Substitutions in a nanobody directed at YcgR

The target is the flagellar brake protein YcgR from Aquisalimonas: MVEEGSAPEDGDRFTLTHQPDIVAVLRQLARRPELITAYFNQGRESINTAVVRVDPDRGELDLDPGPEPDVNRRALAAGSLVCMARENNVSVRFRVNTVREKESKDGTVFRAPLPDSLYRLQRREYFRVPTAVAKPVTCRIPTDDGETYTFRAMDLSLGGIGIIDASMDLSLSLRDVFSNCEVEIPGSSPLVMDLEVRNISRHMFRDGTVGRRVGLAFRNLSTNGSTLLQRYLQRLQIAQRSTQPDFD

The starting nanobody is: QVQLQESGGGLVQPGGSLRLSCSASGSLSNSIFVGWYRQALGKQRELVANIFGGGFTFYIDSVKGRFTISRDNAKNMVYLQMNSLKPEDTAVYFCNARRAIGGNGGEDVDYWGQGTQVTVSS

Backbone model:
């Protein structure tokens, strides 16, 4: 069994249950292909494998078996595998049940029904992408007294936003939650969510004035909002990429 | 750490055959997959074929039926038999191995050879 530290608190937010979305993720894992570690026997045993085929018409997927026959026999006897993968900064977890060994012209595979659900967390939730100066991202925070405070974002991730605050007019304490905030990203409808203050630090502006950088975690961001944000972050990272040769 | 070395490239006429070999300085049995990529002049490197740790093989459509990948774990060798070669197969061919490293979480490392030139021309 994988220990408690591998079970993220926000799992339900990132769990896909719509088959076309699940198929898209599995096909993405198969393209390079990506490493999958498949666990069984209460997490005590595993094989390193990959998705080698996804067949949505039959509702099945195929995995490469492990290299050792004895381990493969125990995996088949377990009948269920907990599969974990990382693709760059994306963490994927899913369970396959009713695992069977099948022969094909391309080799032996482990065949199973498509999973009913799939956890997909962009690891970049913690990885922050600097925003573009020419096309700013703004964060609007309404307060109970009817005021709305507007801030420029310095950076953005799937799980939060870093803002800069020169005026320091808004009262902020760690763990404060602001409801019905809006984050405006270029080319999209404003994203609506609640924001929780997670850190406050000093920020020195270029003119020497001292303000603060505030790290805010997203709460109650819709699935649609999260999808729009993910697309924007991908575009932003592509535009900023300058050092990695394209080897795929 | 694994070092990969390709051999077997060369000049061949259309319709001809070549067999590429890839030797590894360490065990390939721990590899998730071993495979061949190619890079034609002015193009991006592309996957050609893989053989996985459990023996499953994959080929891109343009080489399916003409190329055969195989491995010999005892000798730490991977082979690519290329038959019915076409001018569009002209490229530098690279051997690749991907190995899992570390524990939980599915971390991996790619190892690459230096490449061997294959030229198919009349």
């Amino acid at each position: 069994m994988v220990e408690e530290g591998s079970a993220p608190e926000d799992g339900d937010r990132f769990t896909l249950t719509h088959q076309p979305d699940i198929v898209a993720v599995l096909r993405q894992l198969a393209r390079r292909p990506e490493l999958i570690t498949a666990y069984f026997n209460q997490g005590r045993e595993s094989i390193n494998t990959a998705v080698v085929r996804v067949d949505p018409d039959r509702g099945e997927l195929d995995l490469d078996p492990g290299p050792e026959p004895d381990v493969n026999r125990r995996a088949l006897a377990a009948g269920s595998l907990v599969c974990m993968a990382r693709e760059n900064n994306v963490s994927v977890r899913f369970r396959v049940n009713t695992v069977r060994e099948k022969e094909s012209k391309d080799g032996t595979v482990f065949r199973a029904p498509l999973p009913d659900s799939l956890y997909r967390l962009q690891r970049r939730e913690y990885f922050r992408v600097p925003t573009a100066v020419a096309k700013p991202v703004t964060c609007r925070i309404p307060t109970d007294d009817g005021e709305t405070y507007t801030f420029r974002a310095m950076d953005l991730s799937l799980g939060g936003i870093g803002i800069i605050d020169a005026s320091m007019d808004l009262s902020l304490s760690l763990r404060d939650v602001f409801s019905n905030c809006e984050v405006e990203i270029p080319g999209s409808s404003p994203l609506v969510m609640d924001l929780e203050v997670r850190n406050i630090s000093r920020h020195m502006f270029r003119d020497g004035t001292v303000g603060r950088r505030v790290g805010l975690a997203f709460r109650n961001l819709s699935t649609n909002g999260s999808t729009l944000l993910q697309r924007y972050l991908q575009r932003l990272q592509i535009a900023q990429r300058s050092t990695q040769p394209d080897f795929d | 750490q694994v070092q990969l070395q390709e051999s077997g490239g060369g000049l061949v006429q259309p319709g001809g055959s070549l067999r590429l070999s890839c030797s590894a300085s360490g065990s390939l049995s721990n590899s998730i997959f071993v495979g061949w990529y190619r890079q034609a002049l002015g193009k991006q490197r592309e996957l050609v074929a893989n053989i996985f740790g459990g023996g499953f093989t994959f080929y891109i459509d343009s080489v399916k039926g003409r190329f055969t990948i195989s491995r010999d774990n005892a000798k730490n060798m991977v082979y690519l038999q290329m038959n019915s070669l076409k001018p569009e197969d002209t490229a530098v061919y690279f051997c690749n191995a991907r190995r899992a490293i570390g524990g939980n979480g599915g971390e991996d490392v790619d190892y690459w050879g230096q490449g061997t030139q294959v030229t198919v021309s009349s």

Both chains are numbered sequentially, without an antibody numbering scheme. The site combines a target loop, R32 to L35, with a strand and loop surface around A50, V52 and D64 to P67. Initially, the binder's CDR1 lies against target P33 and L35, CDR2 runs past D64 toward D106, and CDR3 forms salt bridges with R32 and E34. Every structure and binding effect described here is inferred by computation, not observed. Each mutant is made from, and compared with, the template, meaning the best design so far.

1. The binder is altered by F to Y at position 33 in CDR1 and G to R at position 55 in CDR2, and its predicted grip loosens greatly. In the template, binder F33 rests on target P33, while G55 grazes target D64 and D106. The mutant has no reliable pose. Arginine might seem suited to those acids, but its bulk, or the tyrosine's added hydroxyl, may be hard to accommodate.

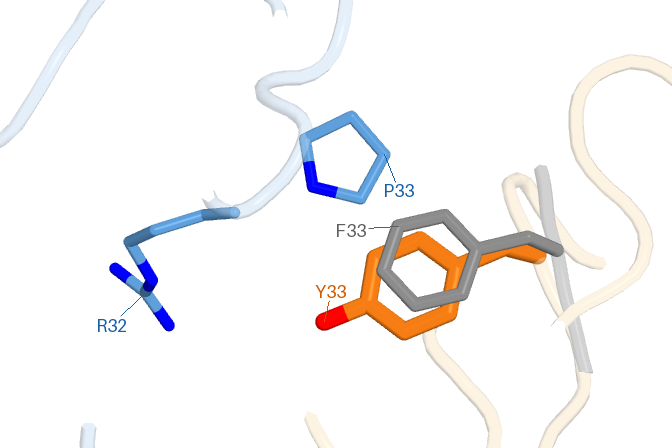
F to Y at position 33, laid onto the template's pose near target R32 and P33, with the old side chain gray, the new one orange and target residues blue. Here and below, any dashes link polar atoms that lie close in one sampled model; the text goes by what most predictions agree on, which may be fewer bonds.

2. Carrying N to D at position 30, the complex appears less stable than the template in the model. This CDR1 residue makes no lasting contact with the target as either amide or acid, so the contacts do not explain the loss.

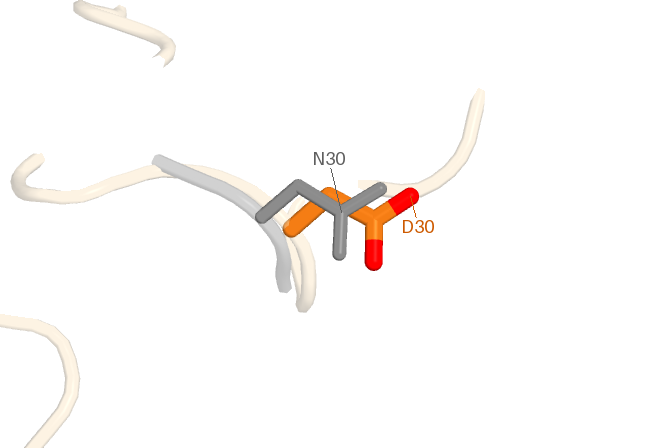
N to D at position 30, with no target residue near enough to draw.

3. As far as predicted binding goes, E to Y at position 107 is about neutral. The pose moves, but this CDR3 residue only brushes target L35 before and after. It is probably too peripheral for either a charge or a ring to matter much.

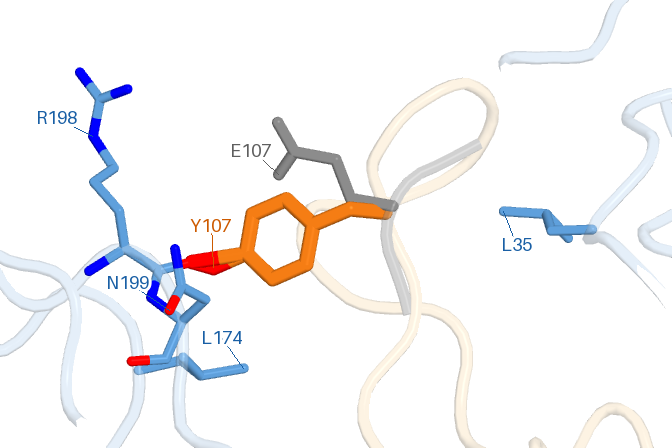
E to Y at position 107 in the mutant's pose, with target L35, L174, R198 and N199.

4. The next mutant has T to F at position 57, and computed binding is sharply diminished. In CDR2, T57 hydrogen bonds to the backbone of target D106 through both its main chain and its hydroxyl. Phenylalanine has no hydroxyl and is much larger, which may be why no convincing pose emerges.

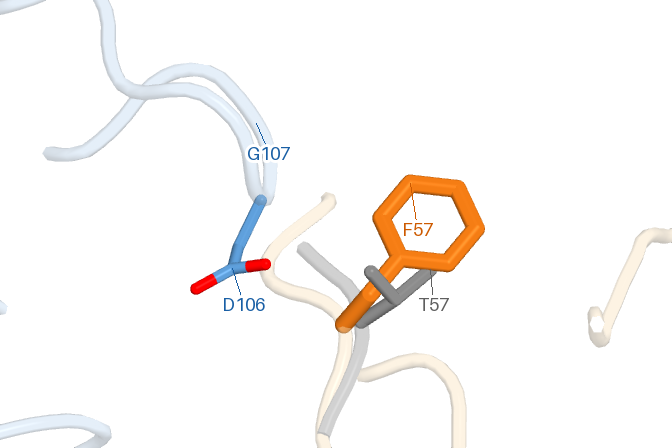
T to F at position 57, laid onto the template's pose beside target D106 and G107.

5. The binder takes G to L at position 54 and F to L at position 56, and its modelled grip is much weakened. In the template's CDR2, the G54 backbone hydrogen bonds to target D64 and P65. F56 lies against target V52, D106, G107 and V109, and its backbone also bonds to D64. The mutant's placement is uncertain. A side chain at 54 could disturb the close backbone approach, and leucine at 56 offers less flat surface, but the effects cannot be separated.

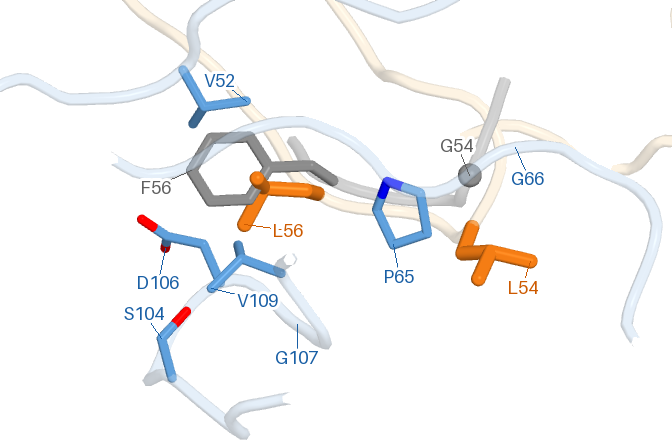
G to L at position 54 and F to L at position 56, with target V52, P65, G66, D106 and V109 among the residues drawn.

6. With D to T at position 108, the modelled complex appears about as stable as the template. The substitution removes a CDR3 acid from near target E34 and keeps the packing on L35. The pose adjusts: binder F33 trades target P33 for L35 and T49, and binder F58 reaches P33, while binder I32 leaves L35 and F52 leaves V52. These exchanges may offset any relief of charge repulsion. The starting design remains the template.

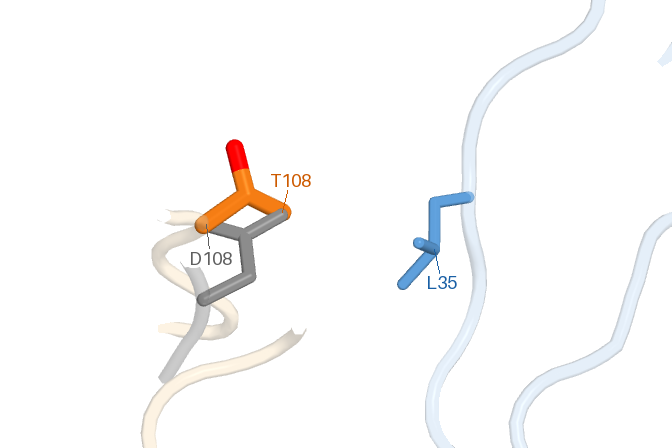
D to T at position 108 in the mutant's pose, beside target L35.

7. For binding the target, F to P at position 33 is predicted to be beneficial. Where the phenylalanine lay on target P33, the proline lies on target L35, and the nanobody resettles. Binder S31 gains target P67, framework L47 gains R32, and F52 gains T49 while giving up V52 and D64; binder I32 loses L35. A compact ring that restrains the backbone plausibly lets CDR1 seat better than a large aromatic does. This mutant becomes the template.

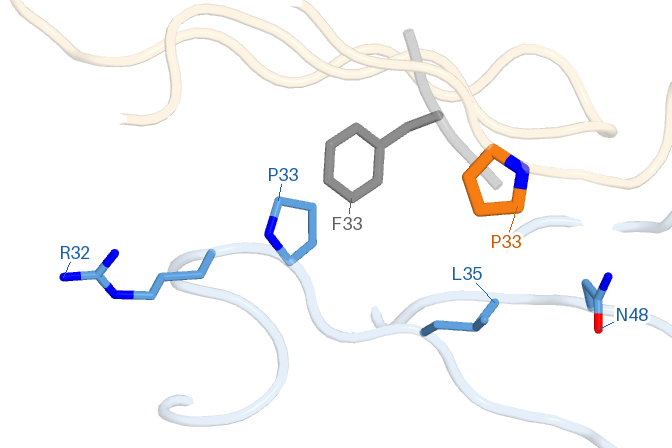
F to P at position 33, with target R32, P33, L35 and N48.

8. This mutant combines N to D at position 30 with G to V at position 53, and predicted binding is diminished. Residue 30 now packs against target P67 in either form. In CDR2, G53 only skims target D64 to P67, whereas valine packs on D64 and P67 and bonds to D64 through its backbone. However, the pose shifts. Binder I32 gains target L35, N48 and T49, but the contacts of binder S31 with P67, P33 with L35 and L47 with R32 disappear. The valine may buy local contact at the expense of the wider fit, though it is not tested alone.

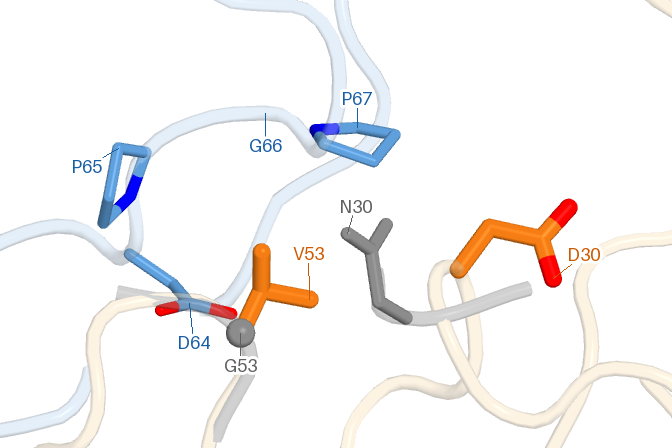
G to V at position 53 and N to D at position 30 in the mutant's pose, with target D64 to P67.

9. The binder is altered by N to D at position 30 and F to V at position 52, and its grip is expected to be far looser. In the template, N30 touches target P67, and the F52 ring in CDR2 covers target P33, T49 and A50. No dependable pose is found for the mutant. Valine is probably too short to span that patch, although the aspartate may share responsibility.

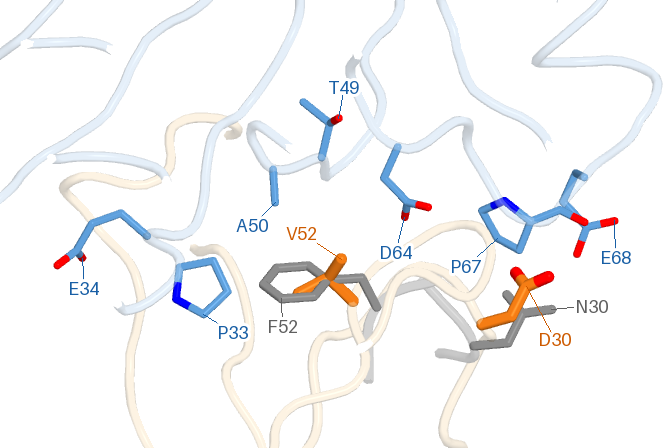
F to V at position 52 and N to D at position 30, laid onto the template's pose, with target P33, T49, A50 and P67 among the residues drawn.

10. Carrying N to D at position 30, I to V at position 101 and D to S at position 108, the complex is predicted to be more stable than the template. D30 stays on target P67, despite bringing a like charge near E68. In CDR3, residue 101 has no steady contact in either form, residue 108 still just grazes target L35, and A100 loses its packing on L35. The contacts offer no clear explanation, and no single substitution can take the credit. All three pass into the new template.

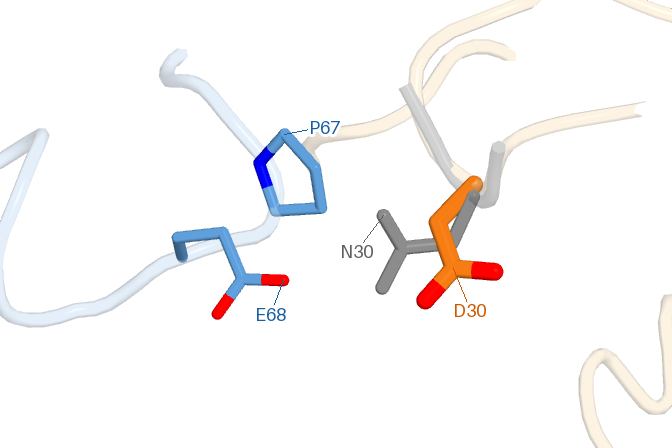
N to D at position 30, beside target P67 and E68.

11. As far as modelled binding goes, the combination of S to Y at position 27, P to F at position 33 and G to Y at position 105 is detrimental. Y27 in CDR1 gains a glancing contact with target M204. In CDR3, G105 skimmed target M84 to R86, and the tyrosine packs on S91. The restored F33 touches target T49 and A50 as well as L35, but the pose moves. Binder F52 returns from T49 to V52 and D64, and G53 bonds to D64, while binder S31 loses its backbone bond to N48 and its packing on P67.

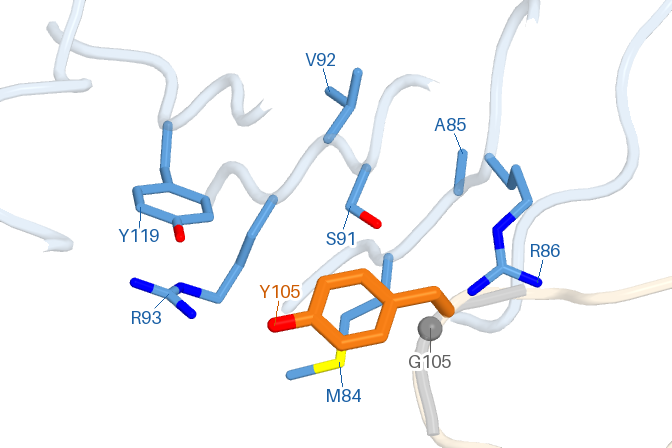
G to Y at position 105 in the mutant's pose, with target M84 to R86, S91 to R93 and Y119.

12. The next mutant has S to Y at position 27 and G to Y at position 105, and predicted binding is enhanced. The pose shifts, and Y105 both packs on target S91 and hydrogen bonds to it through the backbone. Y27, like the serine, has no steady contact, so Y105 is the likelier contributor, though it is not isolated. This design differs from the previous mutant only in keeping binder P33, which again shows proline favored over phenylalanine. It becomes the template.

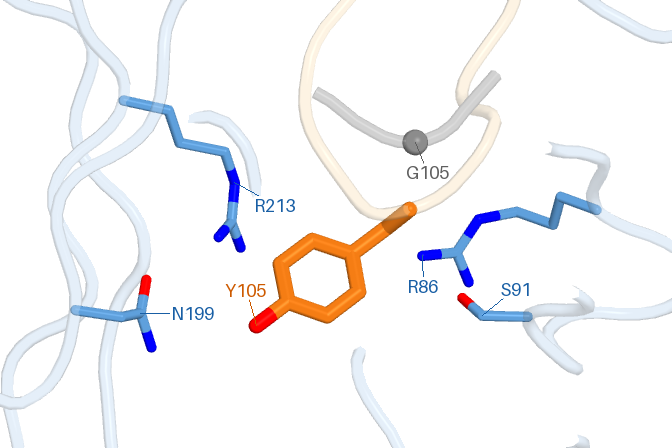
G to Y at position 105 in the mutant's pose, with target R86, S91, N199 and R213.

13. The binder takes S to A at position 31 and D to G at position 110, and its computed grip loosens. S31 in CDR1 hydrogen bonds to target N48 and packs on P67, while D110 in CDR3 forms a salt bridge with target R32. Neither replacement keeps a steady contact. As the pose shifts, binder D30 also leaves P67, and R98 loses its bond to the target P33 backbone. Removing the hydroxyl, the carboxylate or both probably costs the nanobody polar anchorage.

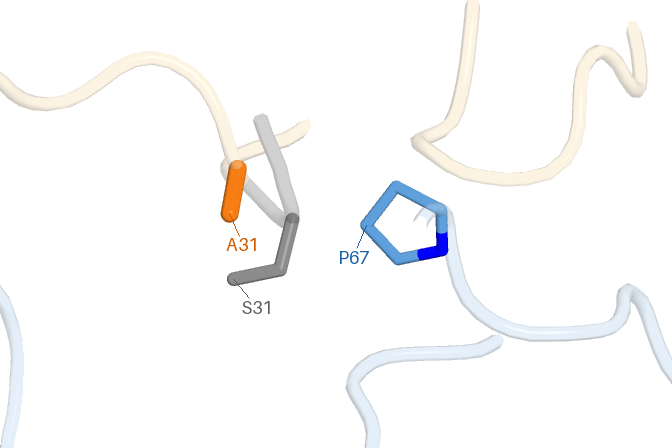
S to A at position 31 in the mutant's pose, near target P67.

14. With F to E at position 56, the predicted complex appears far less stable than the template. By now the F56 ring lies across target P33, A50, V52 and D64, with its backbone bonded to D64. The mutant cannot be placed with confidence. Glutamate would put a negative charge on a largely nonpolar patch beside an aspartate, a likely source of trouble.

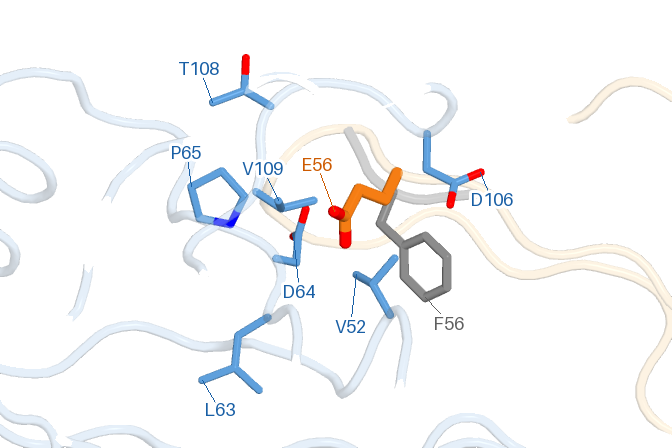
F to E at position 56, laid onto the template's pose, with target V52, L63 to P65 and D106 among the residues drawn.

15. For binding the target, R to P at position 99 is predicted to be strongly detrimental. This CDR3 residue only brushes target L35 in either form, so the damage is probably indirect. Proline restricts the backbone and removes its amide hydrogen, which could reshape the loop. The pose moves, binder N50 loses its hold on target R32 and P33, and Y105 loses its bond to S91.

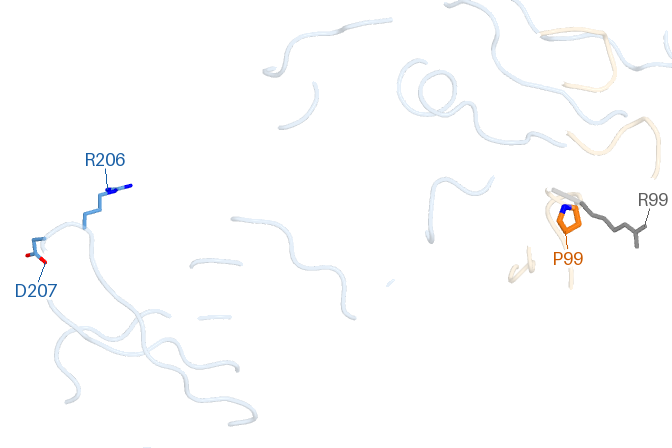
R to P at position 99, with target R206 and D207.

The best design overall is mutant 12, predicted to bind far better than the start and modelled with a confident interface. It carries Y27, D30, P33, V101, Y105 and S108.

Its sequence is: QVQLQESGGGLVQPGGSLRLSCSASGYLSDSIPVGWYRQALGKQRELVANIFGGGFTFYIDSVKGRFTISRDNAKNMVYLQMNSLKPEDTAVYFCNARRAVGGNYGESVDYWGQGTQVTVSS

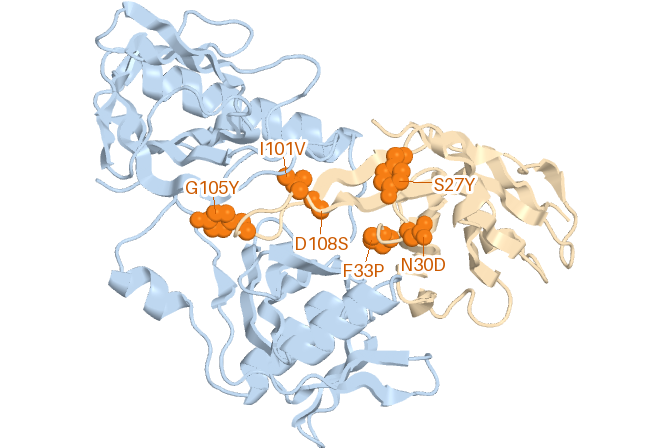
The whole final complex, with the target pale blue, the binder pale orange and side chains that differ from the start as orange spheres.

The predictions favor a binder that covers the target's P33, T49, A50 and V52 surface with aromatic rings, here F52 and F56, supported by F58. Beside them, binder G54 and the F56 backbone hydrogen bond to the target's D64 and P65 loop, and the best design keeps glycine throughout positions 53 to 55. Target R32 is held by an acid at binder position 110, together with Y37, L47 and N50, while binder R98 bonds to the target P33 backbone. In CDR1, the models favor a small hydroxyl side chain at 31 for target N48 and proline at 33 against target L35. Tyrosine at 105 extends the interface to target S91.

The models argue against an acid at 56, proline at 99, a return to an aromatic at 33 and, at least in the starting pose, phenylalanine at 57. Less certainly, because these changes come in pairs, they disfavor bulk at 53 to 55 and smaller aliphatic side chains at 52 or 56. Positions 107 and 108 appear tolerant. Extra local contacts are a poor guide here when they come at the cost of the hold on target R32, N48 and P67.